# Editing a minibinder against a helix-turn-helix protein

The starting design is a 94-residue minibinder that rests its first and third helices against a helix-turn-helix protein from Streptomycetaceae.

Target sequence: MSRDQDPDQPVSPAEFFGREIQRRRELMGLTQAKLGEQIVMSPQMIAHFEAARRKPRLDDAKRLDQALCSDGFFFRMRRALDDRRFADHFATAVELEQLATVIKCFAPSLVPGLLQTEDYAKAVFRAGAVNPTGRDVEKLVANRLERAKILDGQGGPCMWALLDEHVLRRPVGGPATMARQLRHIAGLIRRGRVRTHVVPFSAGAHALLESMLVLMCFADAPPVAYVEGVQTGRVLDDPAVVDKCSSAYDLALGDALSAEDSLALIEEVADTYDRDC

Starting design: SAIAEVTRQLAELIPDIYRLGFIVARGKGVSVEEMRRMHRELMRELKRIQREVERLLREHPRSPRLKFARLKGKWSEGFLEFLEEEIEYLARKQ

A model of the two together, with the target as the first chain:
Amino acid sequence: MSRDQDPDQPVSPAEFFGREIQRRRELMGLTQAKLGEQIVMSPQMIAHFEAARRKPRLDDAKRLDQALCSDGFFFRMRRALDDRRFADHFATAVELEQLATVIKCFAPSLVPGLLQTEDYAKAVFRAGAVNPTGRDVEKLVANRLERAKILDGQGGPCMWALLDEHVLRRPVGGPATMARQLRHIAGLIRRGRVRTHVVPFSAGAHALLESMLVLMCFADAPPVAYVEGVQTGRVLDDPAVVDKCSSAYDLALGDALSAEDSLALIEEVADTYDRDC
Amino acid sequence: SAIAEVTRQLAELIPDIYRLGFIVARGKGVSVEEMRRMHRELMRELKRIQREVERLLREHPRSPRLKFARLKGKWSEGFLEFLEEEIEYLARKQ
Repeated sequence: MSRDQDPDQPVSPAEFFGREIQRRRELMGLTQAKLGEQIVMSPQMIAHFEAARRKPRLDDAKRLDQALCSDGFFFRMRRALDDRRFADHFATAVELEQLATVIKCFAPSLVPGLLQTEDYAKAVFRAGAVNPTGRDVEKLVANRLERAKILDGQGGPCMWALLDEHVLRRPVGGPATMARQLRHIAGLIRRGRVRTHVVPFSAGAHALLESMLVLMCFADAPPVAYVEGVQTGRVLDDPAVVDKCSSAYDLALGDALSAEDSLALIEEVADTYDRDC
Repeated sequence: SAIAEVTRQLAELIPDIYRLGFIVARGKGVSVEEMRRMHRELMRELKRIQREVERLLREHPRSPRLKFARLKGKWSEGFLEFLEEEIEYLARKQ
């Protein structure tokens, strides 16, 4: 950790949580490795907790309280982070998306929401539902299709989509649905609406392997990033953090196929799904 | 401009909110009564700023700066609500 952190620097509750872990660990003279030994975690996982890259589970928060002698503070705060009193980052990300002049996204497993067809989106929402009803799924799909209308005109944002090859190869909704989905993306590419690059399996590890990413640029505001984990999404506006996200995107793009080769692969995979019908 | 002023005011308040967070988490060196006073002042200032952000959003509904200010204000409000619960926890332990 360069320069020993300033405890007045957090700008979000999650960053505060991580800084308090670090502060207490350092006051007790513990290394990240020693704290990890006490709670059965690697030193790397402790670093992720302290940097707010990962959110500890409730059990981990209890163990942190025991190891750091914090009188249940971490458990109470971790539970509070699940409370609906905190703003909906996803809803805000959707509002910002509608205002962006440039959107750059990396998709590790699913077609980006703005590029999804109706049937693909239905399959995604049905698979994620614990107790689905038709009305709940239909509303979620309608909201997603409404978002995508920014791509209908020629005055919307420039959009760049970096897709892991996994995105093409998982037949979400079955072969017919997936073929139509890939043809939809190919159509957007051919008419110049979206620039798309595929990171092939042969590239191996790359800078964005572990996370999705959306970068949003605006005409009259600083850029932001959006990242999403299980039940958590975050809009990030710290310039240093956004710059690191942008650099990671550029590095991953450097491992991708050319735009021409990417389109060819998308169409080839779509043809494969057509034959499987 | 009014958008620049309100976003500046919020940016200046947020560090004070998280400084109270560290005071409360430490749980000593500042009395519960003083923590309550600090909390009330910060919440009052935050609510004033939130009202101005909403007023300006009615005039400038497409401003990304105001939309992000609204989000940060809501994060800060939720955190202050958590801190109120923690301050009362500390009060009960005394």

Binder helix 1 meets the target between Pro10 and Arg24. Helix 3 makes a longer crossing, from target Leu99 and Ala221, past Ala87 and Pro13, to Arg76 and Asp71. All structures and binding changes described here are computed, not measured. Each variant is compared with the parent sequence, meaning the best design so far.

## R65D

The predicted effect of R65D on binding is neutral. Binder Arg65, early in helix 3, lies against target Pro222, whereas aspartate finds no steady partner. Nearby contacts also lapse, including the salt bridge from binder Lys67 to target Glu95, apparently at little cost. The parent sequence keeps arginine.

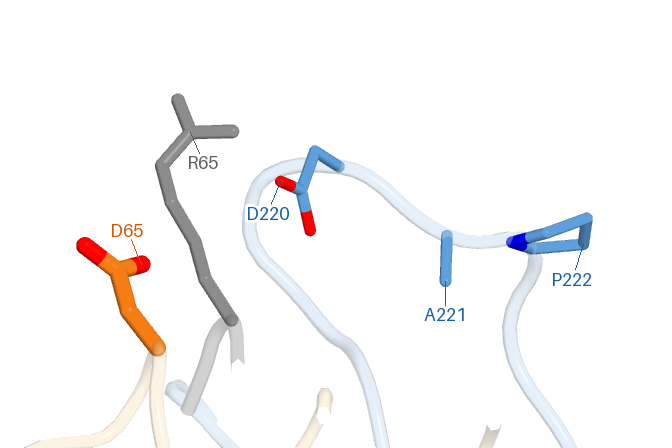
R65D beside target Asp220, Ala221 and Pro222, with the old side chain gray, the new one orange and target residues blue. In every panel, a dashed line is a polar contact in that particular model; the text goes by what most predictions agree on, which may be fewer bonds.

## W75Y

With W75Y, predicted affinity is maintained. Binder Trp75, midway along helix 3, touches target Ser12, Pro13, Ala87 and His89. Tyrosine keeps these partners and hydrogen-bonds to the backbone of target Val11, while binder Lys74 loses target Ala87. One aromatic ring seems to substitute for the other, and the edit is not kept.

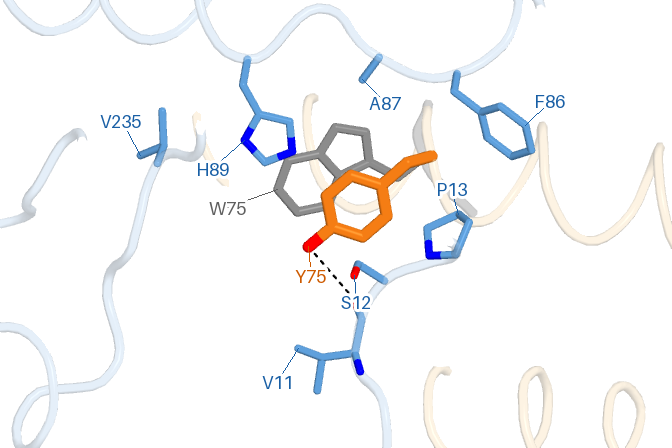
W75Y among target Val11, Ser12, Pro13, Ala87 and His89.

## A25L

Under A25L, the interface is expected to become neither stronger nor weaker. Binder Ala25, in helix 1, touches target Glu20 and Phe73 and makes a backbone hydrogen bond to target Arg24. Leucine adds target Phe16 but loses that bond, and binder Phe22 and Glu86 give up some packing. Gains and losses may cancel, and alanine stays.

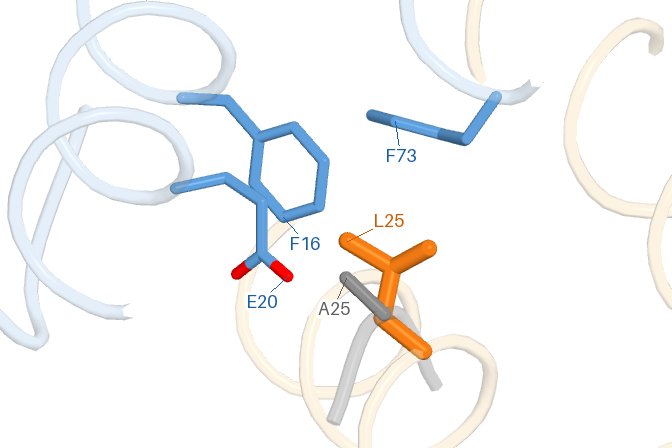
A25L with target Phe16, Glu20 and Phe73.

## Y89N

Grafting Y89N onto the parent sequence leaves its modelled grip about the same. Binder Tyr89, late in helix 3, hydrogen-bonds to target Asp71 and leans on target Arg76. The shorter asparagine only grazes Arg76, which suggests that the tyrosine's contacts contribute little. The edit is not carried forward.

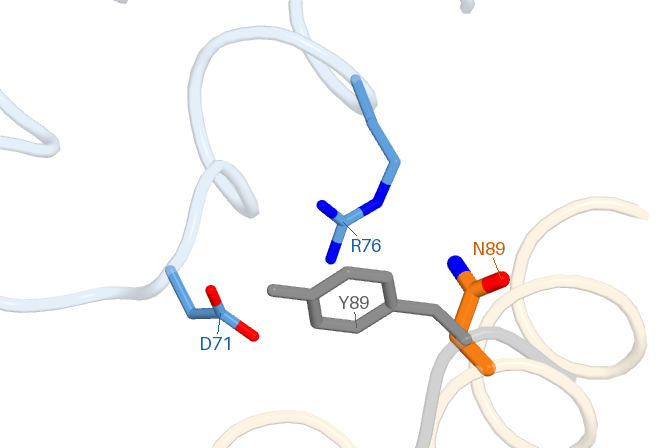
Y89N near target Asp71 and Arg76.

## Y18R

Y18R is predicted to be detrimental to binding. In helix 1, the ring of binder Tyr18 spreads across target Pro10, Val11, Ser12, Pro13 and Phe16. Arginine makes only glancing contact here, and binder Phe22 and Lys74 also lose contacts. A flexible, charged side chain probably suits this largely nonpolar surface less well than a flat ring. Tyrosine is retained.

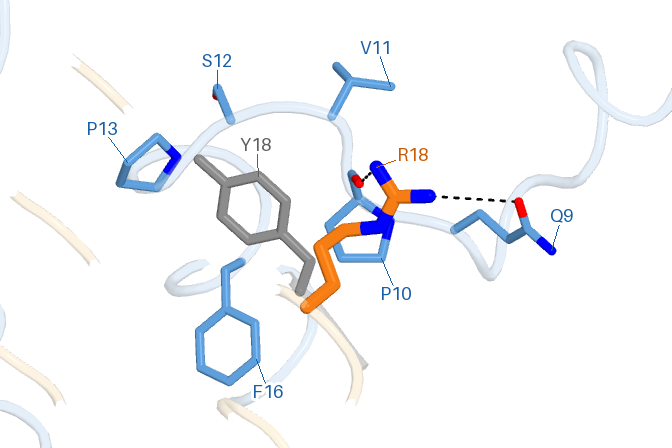
Y18R against target Gln9 through Pro13 and Phe16.

## K67H

Judged against the parent sequence, the computed effect of K67H is neutral. Binder Lys67, in helix 3, forms a salt bridge with target Glu95 and rests on target Leu99. Histidine keeps the Leu99 contact and offers Glu95 a hydrogen bond, apparently an adequate replacement. Lysine stays.

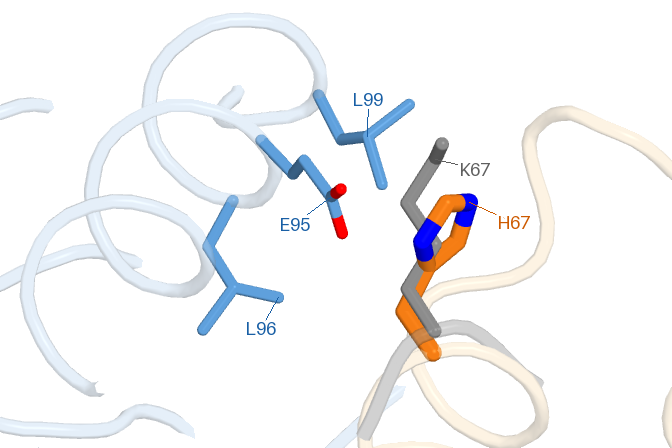
K67H with target Glu95, Leu96 and Leu99.

## K74Q

Predicted affinity holds steady with K74Q. Binder Lys74, in helix 3, sits against target Ala87, while glutamine merely brushes target Arg85 and Ala87. The lysine has no salt bridge to lose, which may explain why its charge is dispensable. The parent sequence is unchanged.

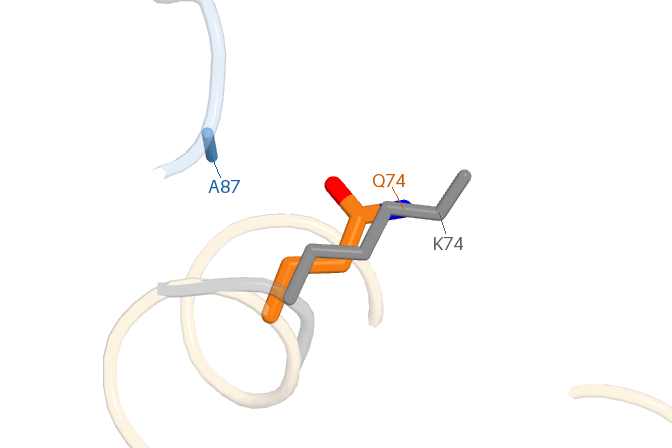
K74Q beside target Ala87.

## F68L

Under F68L, the interface is predicted to become stronger. Binder Phe68, in helix 3, contacts target Val235 and Asp237, whereas leucine settles against target Leu96 and Val224. The branched side chain may fit better because its partners are both nonpolar.

Elsewhere, binder Arg65 and Trp75 gain hydrogen bonds to the backbones of target Asp220 and Val11, respectively. Binder Leu71 reaches target His89, and Trp75 eases off target Ala87. F68L enters the parent sequence.

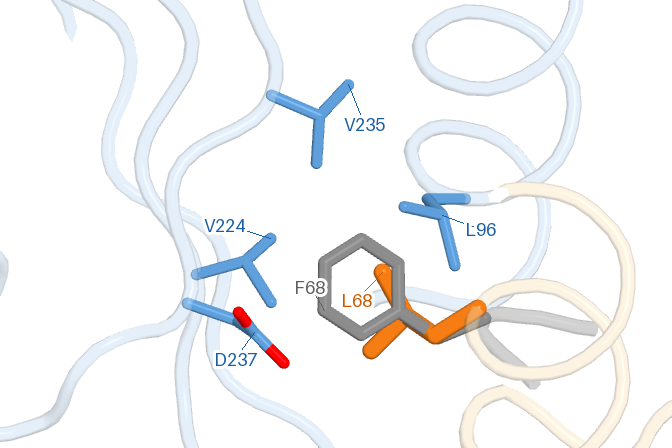
F68L among target Leu96, Val224, Val235 and Asp237.

## F79D

Grafting F79D onto the parent sequence greatly loosens its predicted grip. Binder Phe79, in helix 3, occupies a hydrophobic patch formed by target Pro13, Phe16 and Met77. Aspartate abandons it for a salt bridge with target Arg84, and binder Tyr18 and Phe22 lose part of their packing. Even with another new salt bridge, from binder Lys74 to target Asp88, charge pairing seems unable to repay the lost nonpolar contact. Phenylalanine stays.

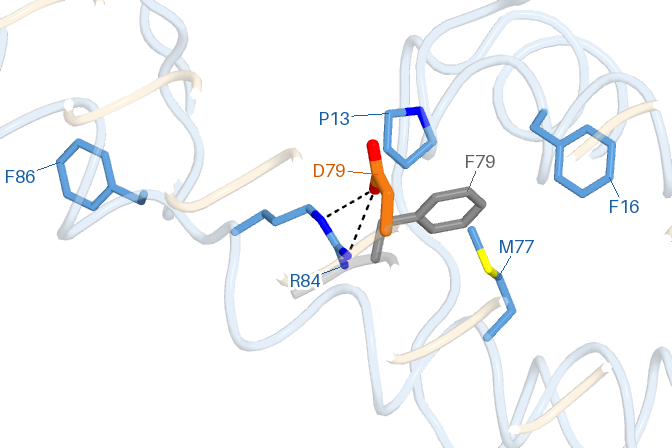
F79D with target Pro13, Phe16, Met77 and Arg84.

## R62L

R62L is predicted to be neutral for binding. Binder Arg62, in the loop before helix 3, touches target Leu99, and leucine does the same, so the contact probably needs only a stretch of hydrocarbon. Binder Phe22 loses target Glu20 and binder Arg65 loses its hydrogen bond, without evident penalty. The edit is set aside.

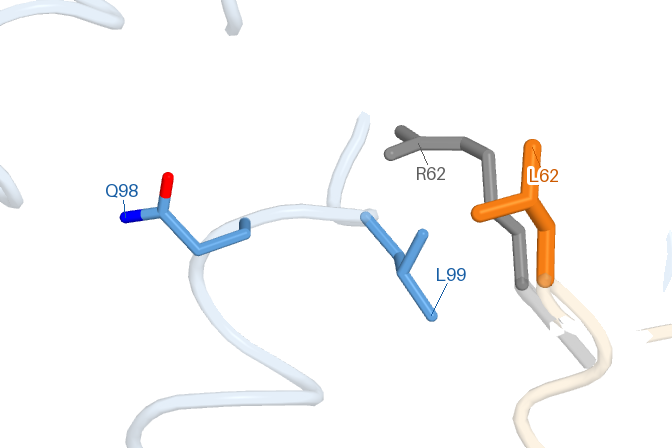
R62L near target Gln98 and Leu99.

## F82M

The computed effect of F82M is a reduction in binding. Binder Phe82, in helix 3, spans target Phe73, Arg76, Met77 and Ala80, but methionine reaches only the latter two. Binder Tyr18 also loses target Pro13, and the hydrogen bonds from binder Arg65 and Trp75 disappear. The site appears to need the breadth of a ring as well as hydrophobicity. Phenylalanine is retained.

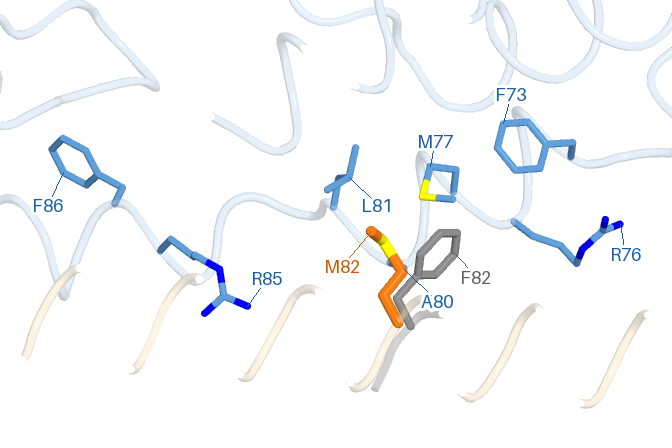
F82M against target Phe73, Arg76, Met77 and Ala80.

## R26A

With R26A, predicted affinity improves. Binder Arg26, in helix 1, holds its positive charge close to that of target Arg23. Alanine hardly reaches Arg23, so the benefit most likely comes from relieving repulsion. A side chain can thus matter without forming any favorable contact. R26A joins F68L in the parent sequence.

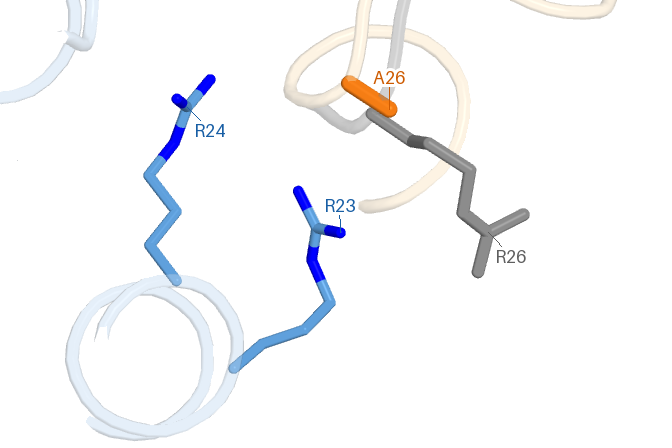
R26A beside target Arg23 and Arg24.

## E86I

Under E86I, the interface is expected to become much weaker. Binder Glu86, in helix 3, lies against target Phe73 and forms a salt bridge with target Arg76. Isoleucine instead contacts target Phe16, Phe73 and Met77. The whole binder shifts, and its Tyr18 loses target Ser12, Pro13 and Phe16. The salt bridge may help hold the binder in register, a role that extra nonpolar contact does not fill. Glutamate stays.

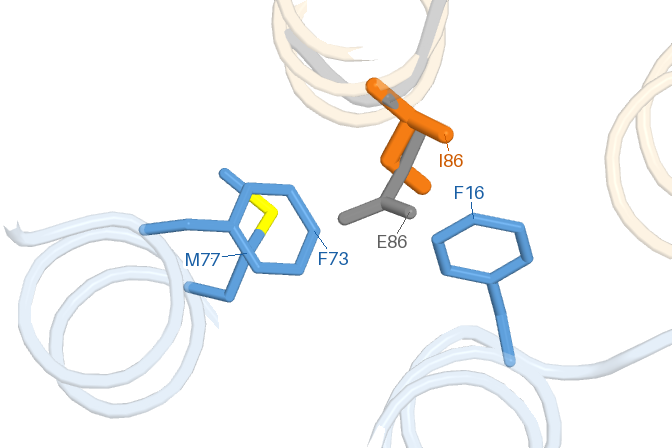
E86I with target Phe16, Phe73 and Met77, the old binder superimposed on the new pose.

## W75D

Grafting W75D onto the parent sequence improves its modelled grip. Binder Trp75 covers target Ser12, Pro13, Ala87 and His89 and bonds to the backbone of target Val11. Aspartate gives up Val11 and Ser12 but keeps Pro13, and it hydrogen-bonds to His89 and the backbone of Ala87. Binder Lys74 also gains target Phe86.

Since tyrosine was neutral in an earlier parent sequence, this site seems to tolerate a ring while preferring a short hydrogen-bond acceptor. W75D is carried forward with F68L and R26A.

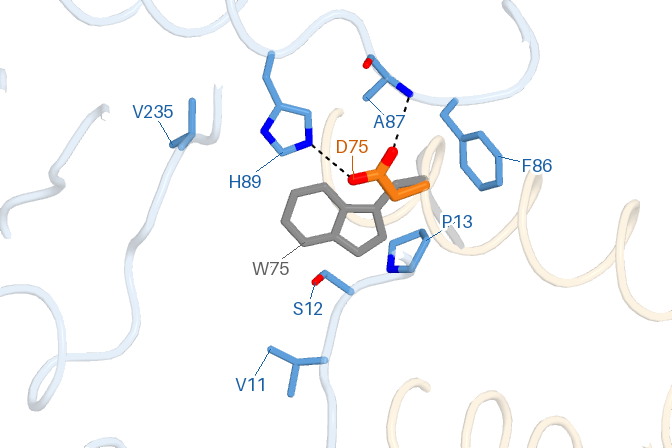
W75D among target Val11, Pro13, Phe86, Ala87 and His89.

## G78D

Applied to this binder, G78D is predicted to impair binding. Binder Gly78, in helix 3, lies just within reach of target Arg85 and Phe86. Aspartate presses on Arg85, while binder Lys74 loses both residues and binder Leu71 loses target Ala87. Although binder Arg65 gains target Pro222, the added side chain plausibly crowds its neighbors off the target loop. Glycine is retained.

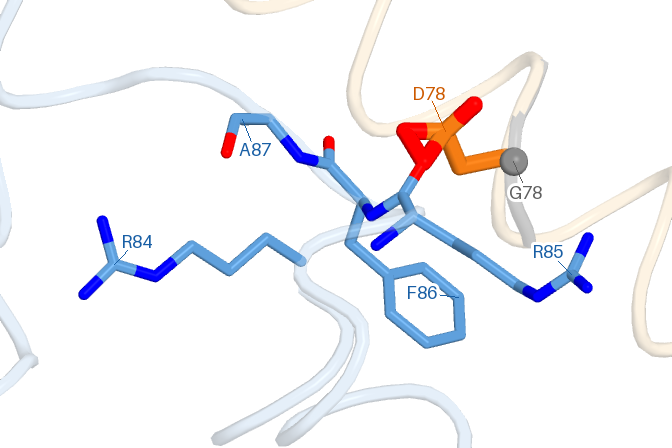
G78D beside target Arg84, Arg85, Phe86 and Ala87.

## R65I

The predicted effect of R65I is neutral. Binder Arg65 now hydrogen-bonds to the backbone of target Asp220 and touches target Ala221. Isoleucine trades the bond for contact with target Pro222. Together with R65D, this suggests a position largely indifferent to side-chain chemistry. Arginine stays.

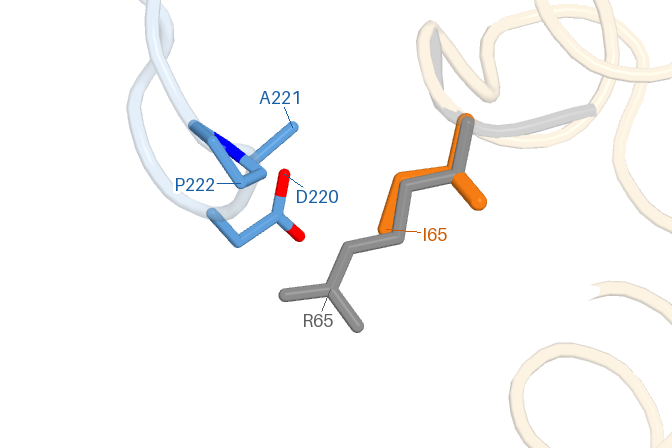
R65I near target Asp220, Ala221 and Pro222.

## What the target wants from a binder

The best design is R26A/F68L/W75D. It is predicted to bind far better than the starting design, and its interface is modelled with confidence.

Final sequence: SAIAEVTRQLAELIPDIYRLGFIVAAGKGVSVEEMRRMHRELMRELKRIQREVERLLREHPRSPRLKLARLKGKDSEGFLEFLEEEIEYLARKQ

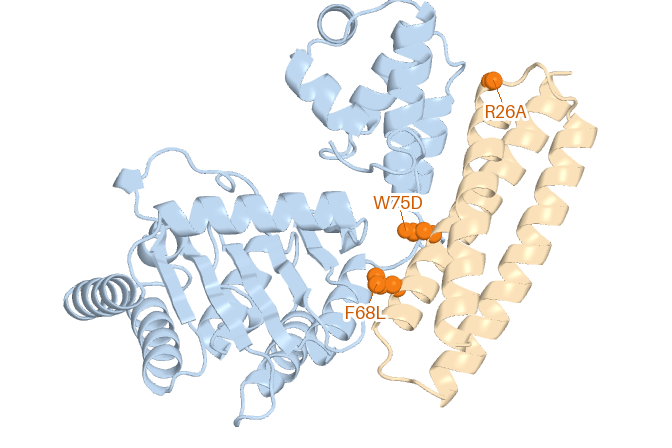
The whole final complex, with the target pale blue, the binder pale orange and side chains that differ from the start as orange spheres.

The predictions favor an aromatic core of binder Tyr18, Phe79 and Phe82, covering the nonpolar surface around target Pro13, Phe16, Phe73 and Met77. Beside it, they favor binder Glu86 paired with target Arg76. Toward the start of helix 3, they prefer aspartate at binder position 75, bonding to target Ala87 and His89, and leucine at position 68, against target Leu96 and Val224.

Binder positions 25, 62, 65, 67, 74 and 89 tolerate the substitutions tried, with no predicted gain. The predictions disfavor a positive charge facing target Arg23, a charged or flexible replacement for a core ring, a nonpolar isoleucine in place of binder Glu86, and an aspartate in the space left by binder Gly78.